# Side-chain swaps in a minibinder against an iron(III) dicitrate transport protein

The target is the ATP-binding protein of the iron(III) dicitrate transport system from Gammaproteobacteria.

Target sequence: MARRLSLLPQHHLTPEGITVQELVSYGRNPWLSLWGRLSAEDNARVNVAMNQTRINHLAVRRLTELSGGQRQRAFLAMVLAQNTPVVLLDEPTTYLDINHQVDLMRLMGELRTQGKTVVAVLHDLNQASRYCDQLVVMANGHVMAQGTPEEVMTPGLLRTVFSVEAEIHPEPVSGRPMCLMR

Starting binder: PPPPASDDPEENERILRRLLEEIAQAYGIPNREERRARLREIAEDYRRYPGLAALGRPVALLLA

Here is the predicted structure of the unmutated complex.
Amino acid sequence: MARRLSLLPQHHLTPEGITVQELVSYGRNPWLSLWGRLSAEDNARVNVAMNQTRINHLAVRRLTELSGGQRQRAFLAMVLAQNTPVVLLDEPTTYLDINHQVDLMRLMGELRTQGKTVVAVLHDLNQASRYCDQLVVMANGHVMAQGTPEEVMTPGLLRTVFSVEAEIHPEPVSGRPMCLMR
Amino acid sequence: PPPPASDDPEENERILRRLLEEIAQAYGIPNREERRARLREIAEDYRRYPGLAALGRPVALLLA
């Protein structure tokens, strides 16, 4: 667990009564034991992860007091506190409102600049196109297409793989391809 | 099992492609709990591939 974490079980896997700071600290000390305290480096990593996910103000709150989105950000912080070079995020936007979804996508860019590879399973084609440099389309247990947003976001691929009719236009701010479903 | 970590960029690209194929195969598993267990196993197998960060961009996986 501590060396690697797939994103987030969809349900609560932690004991009742644990605080946000305690949950995030679990990312540094996977061997929940009677050892005692985390090192100064571990505490620094915990603080960085909580800042990155914007949950510092919730540090002393118990997980049971949080909204679903706040809880998701706390588990994400626990994953980030592990400080692994590869981070897999399994449907990380599912419980987030739109402003937190945008924050998560920005965070992925920041992790890249810190020398990490982030692989996220996403459902929004337009968010994926706007914020990711590589798109991988999966269907029926296989990779169906892989490439830049420009290479993947085509009307033909959307028709054949996603079974949707869509137009592809440049997104006004980023210039990245954007699909409009019909 | 995943290959050992490498500093060779071409090998790290192959490791990333293998990781992505394993994830895609996991999403072909219809049982939700079995799928999640497989994804957790994959994440544990591919820990600490520092060379993958050198290939690194945010990668989106899109389910059709």

All structures and changes in binding described here are computed predictions, and none has been checked by measurement.

## 1. Ala53→Ser and Gly56→Ser

With Ala53→Ser and Gly56→Ser in the binder, predicted affinity is essentially unchanged, so the starting design remains the reference, the best design so far. Both swaps add a hydroxyl to the loop before the binder's strand. Ser53 rests against the target's Pro85, which alanine only grazes. Ser56 meets the target's Gly115, and its backbone hydrogen bond shifts from Arg112 to Thr117. The loop seems to trade contacts without a net gain.

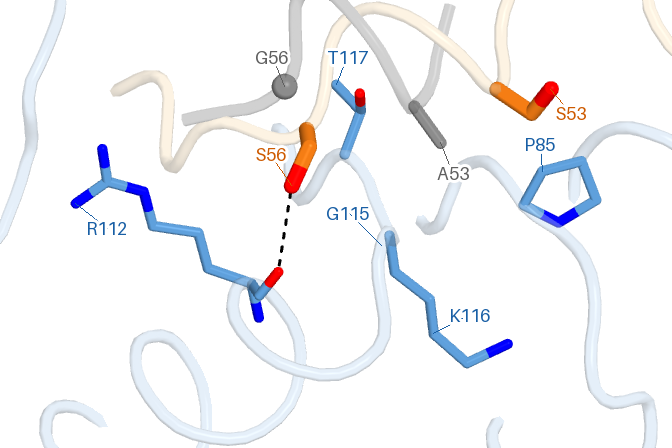
Gly56→Ser and Ala53→Ser near the target's Pro85, Arg112, Gly115 and Thr117, with old side chains gray, new ones orange and target residues blue. The close-ups each come from a single predicted structure, whose polar contacts are dashed; some don't hold up in repeat predictions, and the text doesn't count them.

## 2. Arg36→Leu and Ala64→Tyr

The mutant carrying Arg36→Leu and Ala64→Tyr leaves the modelled interaction about as strong as before, and is not kept. In the second helix, Leu36 lies against the target's Pro9, whereas arginine only brushes Gln10 and His11. At the binder's C-terminus, Tyr64 keeps the backbone bond to the target's Met138 and adds one to Asn140. Losses elsewhere, including the bond from binder Gln25 to target Gly141, may offset these gains.

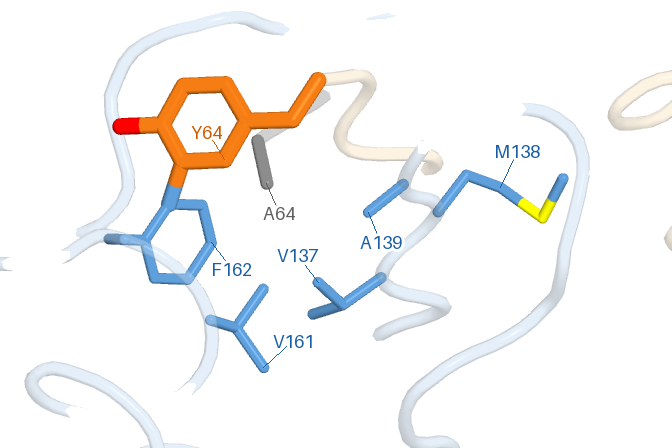
Ala64→Tyr beside the target's Met138, Ala139, Val161 and Phe162.

## 3. Pro50→Ser and Ala60→Glu

Predicted affinity decreases with Pro50→Ser and Ala60→Glu, and the mutant cannot be placed reliably on the target. In the reference, the loop residue Pro50 hardly reaches the target. Ala60 sits in the binder's strand, its methyl group tucked among the target's Leu122, Ala128 and Cys132. Forcing a larger, charged group into that nonpolar space is the likelier problem, although neither swap is tested alone.

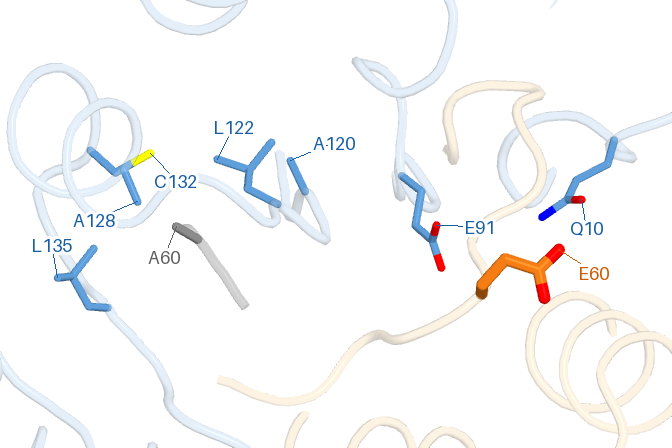
Ala60→Glu, with the mutant laid onto the earlier design's pose, among the target's Leu122, Ala128 and Cys132.

## 4. Tyr27→Asn and Arg57→Asn

Combining Tyr27→Asn with Arg57→Asn makes the modelled interaction much weaker and leaves the binding position uncertain. Tyr27, in the first helix, hydrogen-bonds to the target's Asp90 and lays its ring against Val121 and Met138. Asparagine is probably too short to do both jobs. The loop residue Arg57 touches the target's Asp133 and the like-charged Arg112; any benefit from removing that repulsion is hidden in the pair.

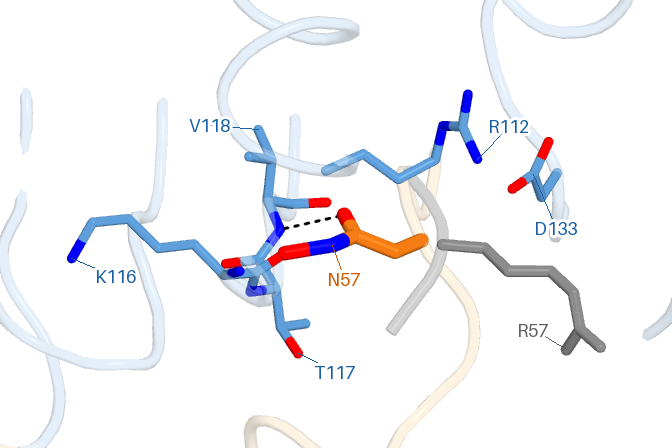
Arg57→Asn near the target's Arg112, Val118 and Asp133.

## 5. Leu55→Pro

Leu55→Pro brings a large increase in predicted affinity, and this mutant becomes the reference. Leucine has no lasting contact with the target, while proline settles against its Thr117. The second helix also engages more: binder Arg36 hydrogen-bonds to target Gln10, Ala43 meets Leu7, and Arg47 pairs its backbone with Leu5. Because proline restricts backbone rotation, it may hold the loop in a shape that seats the helix and strand together.

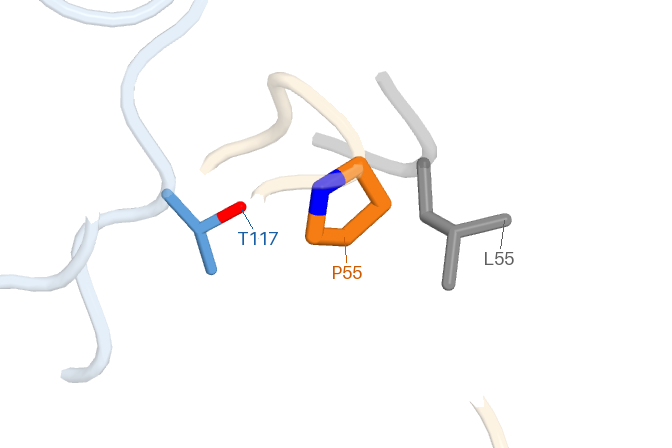
Leu55→Pro next to the target's Thr117.

## 6. Leu20→Ala and Arg57→Lys

The modelled interaction gets much weaker with Leu20→Ala and Arg57→Lys. Leu20, in the first helix, covers the target's Val119; alanine loses that contact and touches Val136 instead. Lys57 stays against the target's Asp133 but lacks arginine's hydrogen bond to Gln134 and its backbone bond to Val118. Reduced hydrophobic cover and lost polar contacts could both contribute.

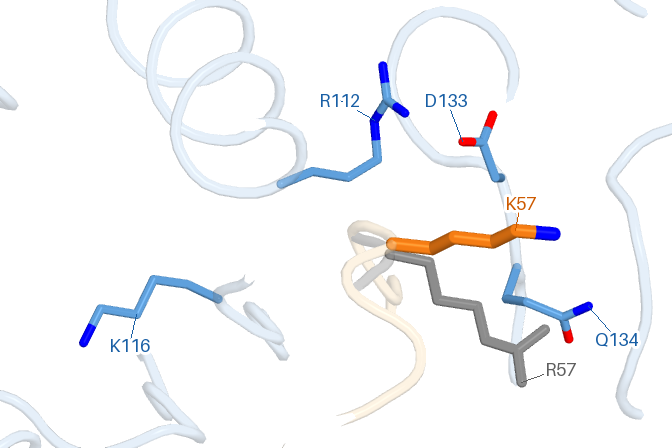
Arg57→Lys near the target's Arg112, Asp133 and Gln134.

## 7. Tyr27→Phe

Tyr27→Phe alone sharply decreases predicted affinity, and no dependable model of the complex emerges. In the reference, Tyr27 hydrogen-bonds to the target's Asp90 and Glu91 while its ring contacts Val121 and Met138. Phenylalanine keeps the ring and removes only the hydroxyl. This suggests that the acidic patch needs a hydrogen-bond donor at the tip of a long side chain, which also fits the asparagine mutant.

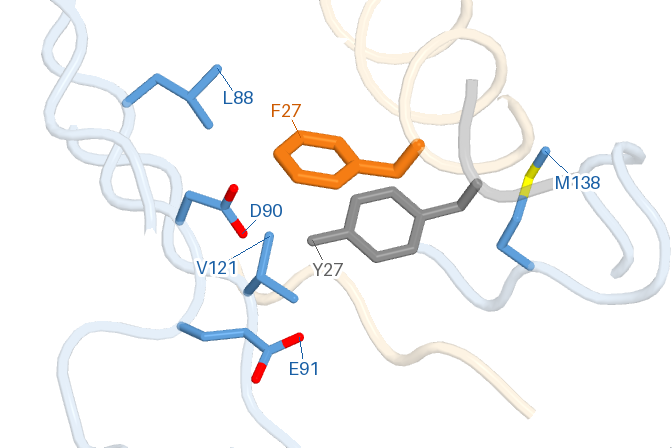
Tyr27→Phe among the target's Asp90, Glu91, Val121 and Met138.

## 8. Arg48→Asp and Pro58→Asn

Predicted affinity increases with Arg48→Asp and Pro58→Asn, and both are carried into the new reference. The loop residue Asp48 gives up a hydrogen bond to the backbone of the target's Met1, but no longer puts a positive charge beside its Arg3. At the start of the binder's strand, Asn58 preserves the backbone pairing with the target's Asp133 and Gln134 and adds a hydrogen bond to the backbone of Met108, which proline cannot offer. Either change could explain the gain.

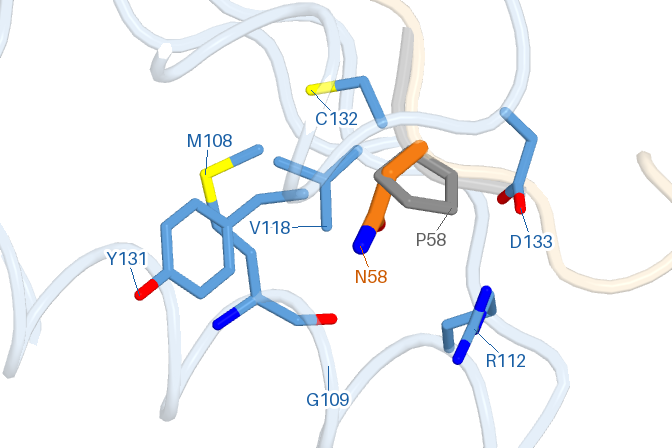
Pro58→Asn beside the target's Met108, Arg112, Cys132 and Asp133.

## 9. Leu39→Tyr

After Leu39→Tyr, the modelled interaction is far weaker. Leucine, in the second helix, lies against the target's Asp90, whereas tyrosine contacts Leu7 and Leu88. Meanwhile, binder Tyr27 loses its hydrogen bond to Asp90 and its contact with Met138. The bulkier ring appears to gain hydrophobic contact at the cost of disturbing a more valuable anchor.

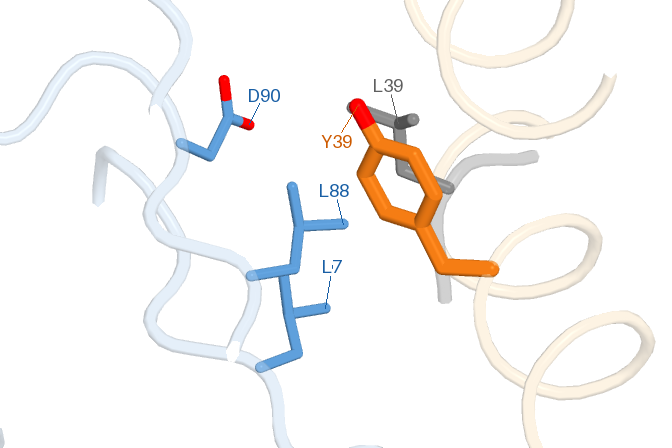
Leu39→Tyr near the target's Leu7, Leu88 and Asp90.

## 10. Leu20→Glu and Ala43→Phe

Leu20→Glu together with Ala43→Phe decreases predicted affinity greatly. Glu20 only skims the target's Val119, a nonpolar partner poorly suited to a carboxylate. In the second helix, Phe43 extends alanine's contact with the target's Leu7 to Leu5, Ser6 and Leu88. Yet binder Tyr27 loses its bond to Glu91, so the added bulk may shift the helices.

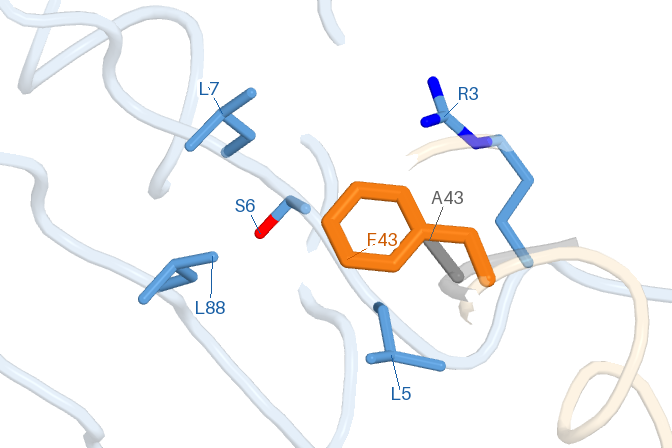
Ala43→Phe, with the old binder laid onto the new pose, near the target's Leu5, Ser6, Leu7 and Leu88.

## 11. Pro2→Asp and Ala64→His

Swapping both ends, with Pro2→Asp and Ala64→His, weakens the modelled interaction considerably. Pro2 has no regular partner, while Asp2 forms a salt bridge with the target's Arg45 and a hydrogen bond to Asn83. His64 keeps the backbone bond to the target's Met138 and replaces packing against Val161 with a bond to its backbone. These new contacts do not explain the decline, though binder Tyr27 again lets go of Glu91.

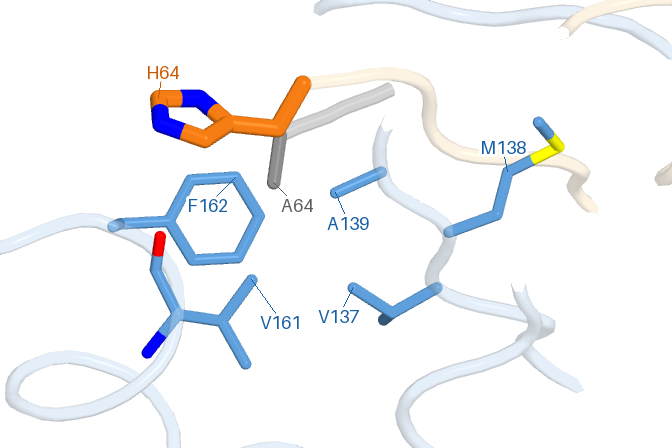
Ala64→His beside the target's Met138, Val161 and Phe162.

## 12. Arg47→Ala and Asp48→Glu

Predicted affinity holds roughly steady with Arg47→Ala and Asp48→Glu, so the reference stays. At the end of the second helix, Ala47 removes a positive charge near the target's Arg3, and binder Glu44 forms a salt bridge with that arginine. However, the backbone bond from position 47 to the target's Leu5 disappears, as does the contact from position 48 to Met1. These effects may cancel.

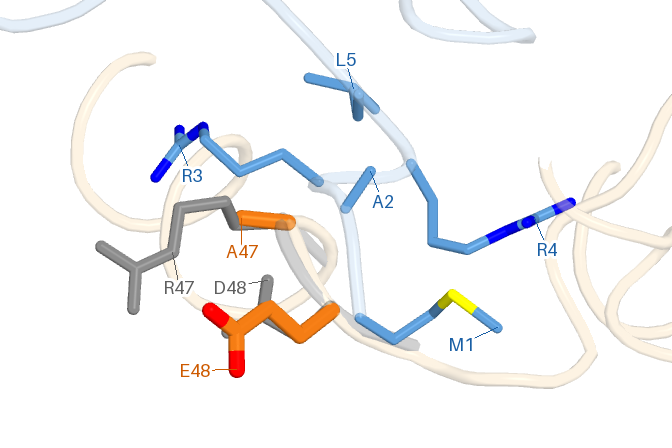
Arg47→Ala and Asp48→Glu along the target's Met1, Arg3, Arg4 and Leu5.

## 13. Gly28→Tyr

Gly28→Tyr makes the modelled interaction much weaker. Glycine, in the first helix, sits just within reach of the target's Asn140 and Gly141. Tyrosine spreads across the target from Met138 to Gly141 and bonds to the Met138 backbone, but binder Ala24 loses His142 and Tyr27 loses Glu91. A large ring here probably nudges the helix out of position.

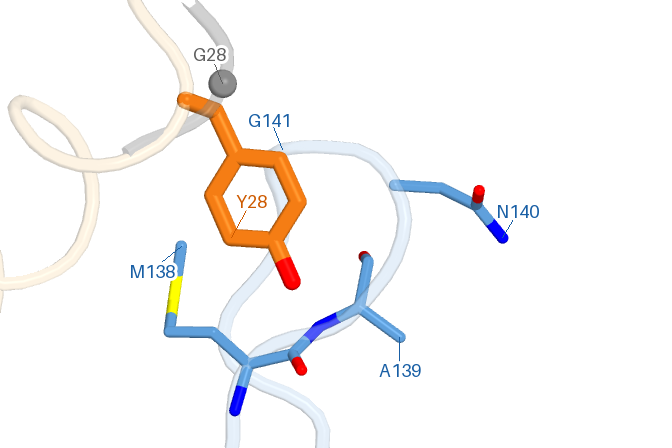
Gly28→Tyr against the target's Met138, Ala139, Asn140 and Gly141.

## 14. Leu20→Tyr and Arg47→Lys

Leu20→Tyr with Arg47→Lys produces no clear change in predicted affinity, and neither is kept. Unlike alanine or glutamate, Tyr20 maintains contact with the target's Val119, and it also reaches Val136 and Gln146. That fits a preference for a sizeable, mostly nonpolar side chain. Lys47 reproduces arginine's contacts, including the like charge beside the target's Arg3.

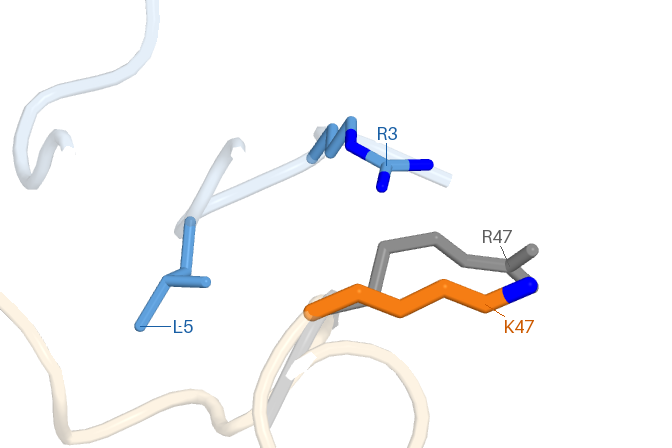
Arg47→Lys near the target's Arg3 and Leu5.

## 15. Gly56→Ser and Ala64→Asn

The mutant with Gly56→Ser and Ala64→Asn shows a steep decrease in predicted affinity. Where glycine only brushes the target, Ser56 bonds to the backbone of Arg112 and presses on Gly115 and Lys116. Asn64 bonds to the backbone of the target's Val161 but loses Phe162. Binder Tyr27 also parts from Glu91, and the cost cannot be assigned to either swap.

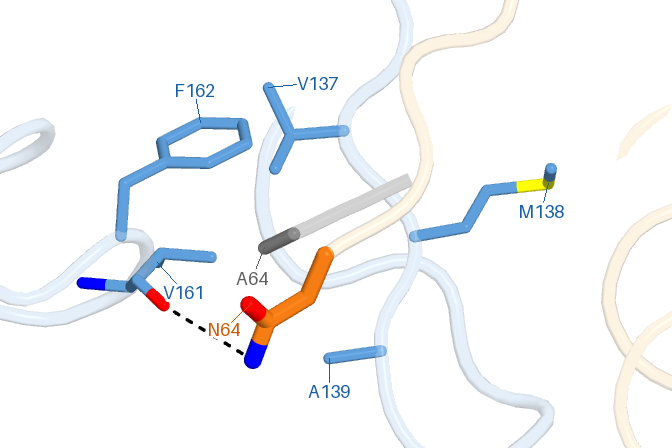
Ala64→Asn beside the target's Met138, Ala139, Val161 and Phe162.

## 16. Leu19→Ala and Leu63→Gly

Trimming two side chains, through Leu19→Ala and Leu63→Gly, leaves the modelled interaction far weaker. Ala19, in the first helix, loses a marginal contact with the target's Leu5. Gly63 gives up most of leucine's contact with the target's Met138, and its flexibility may loosen the end of the strand. The bond from binder Tyr27 to target Glu91 is lost here too.

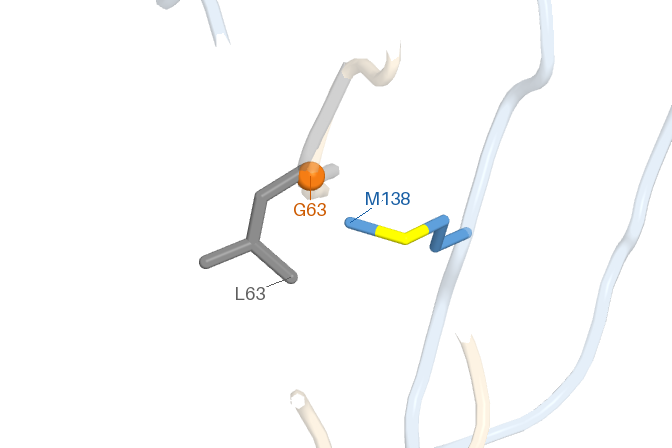
Leu63→Gly next to the target's Met138.

## 17. Arg17→Gln and Arg47→Ala

With Arg17→Gln and Arg47→Ala, predicted affinity increases, making this mutant the reference. Gln17, in the first helix, hydrogen-bonds to the target's Gln146, which arginine scarcely reaches. Ala47 removes the like charge beside the target's Arg3 and, this time, retains its backbone bonds to both Arg4 and Leu5. Since the same alanine gives no net gain alongside Asp48→Glu, the credit belongs to the combination.

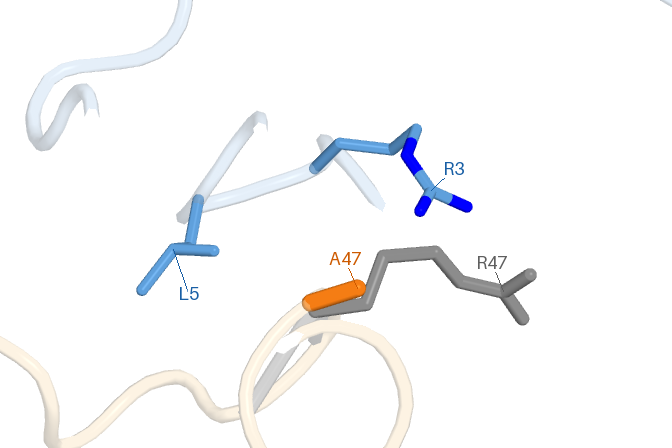
Arg47→Ala near the target's Arg3 and Leu5.

## 18. Gly56→Ser

On its own, Gly56→Ser weakens the modelled interaction and is not kept. Serine gives up glycine's backbone bond to the target's Thr117, bonding instead to the Arg112 backbone and touching Gly115 and Lys116. The loop rearranges, and binder Leu52 loses the target's Arg4 and Leu5. Serine is tolerated in the first mutant, alongside Ala53→Ser, so the preference for glycine may depend on the loop's shape once Pro55 is present.

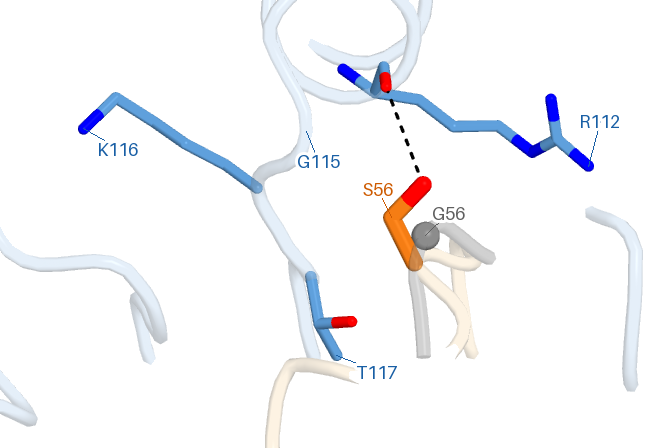
Gly56→Ser near the target's Arg112, Gly115, Lys116 and Thr117.

## The final design

Mutant 17 is the best design overall, with a confidently modelled interface and a predicted affinity far above that of the start. It carries Arg17→Gln, Arg47→Ala, Arg48→Asp, Leu55→Pro and Pro58→Asn.

Final binder: PPPPASDDPEENERILQRLLEEIAQAYGIPNREERRARLREIAEDYADYPGLAAPGRNVALLLA

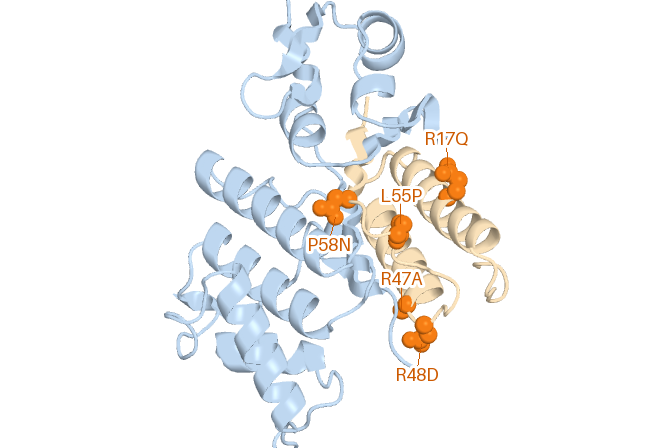
The whole final complex, with the target pale blue, the binder pale orange and the side chains that differ from the start as orange spheres.

## What this target wants from a binder

The predictions favor a binder strand, residues 58 to 63, that pairs through its backbone with the target's Val118 to Leu122 on one side and Asp133 to Met138 on the other. The best model has a hydrogen-bonding asparagine at 58, a small alanine at 60, and hydrophobic Val59, Leu61, Leu62 and Leu63. In the preceding loop, single swaps support proline at 55, followed by glycine at 56.

In the helices, the clearest predicted need is Tyr27, with its hydroxyl on the target's Asp90 and Glu91 and its ring against Val121 and Met138. Evidence from paired swaps also favors a large hydrophobic residue at 20, glutamine at 17, and neutral or acidic residues at 47 and 48, near the target's Arg3.

The predictions argue against tyrosine at 28 or 39 and, less directly, against charge at 20 or 60, bulk at 43 and glycine at 63. Extra contacts are a poor guide here, since several mutants gain them while disturbing Tyr27 and still lose predicted affinity.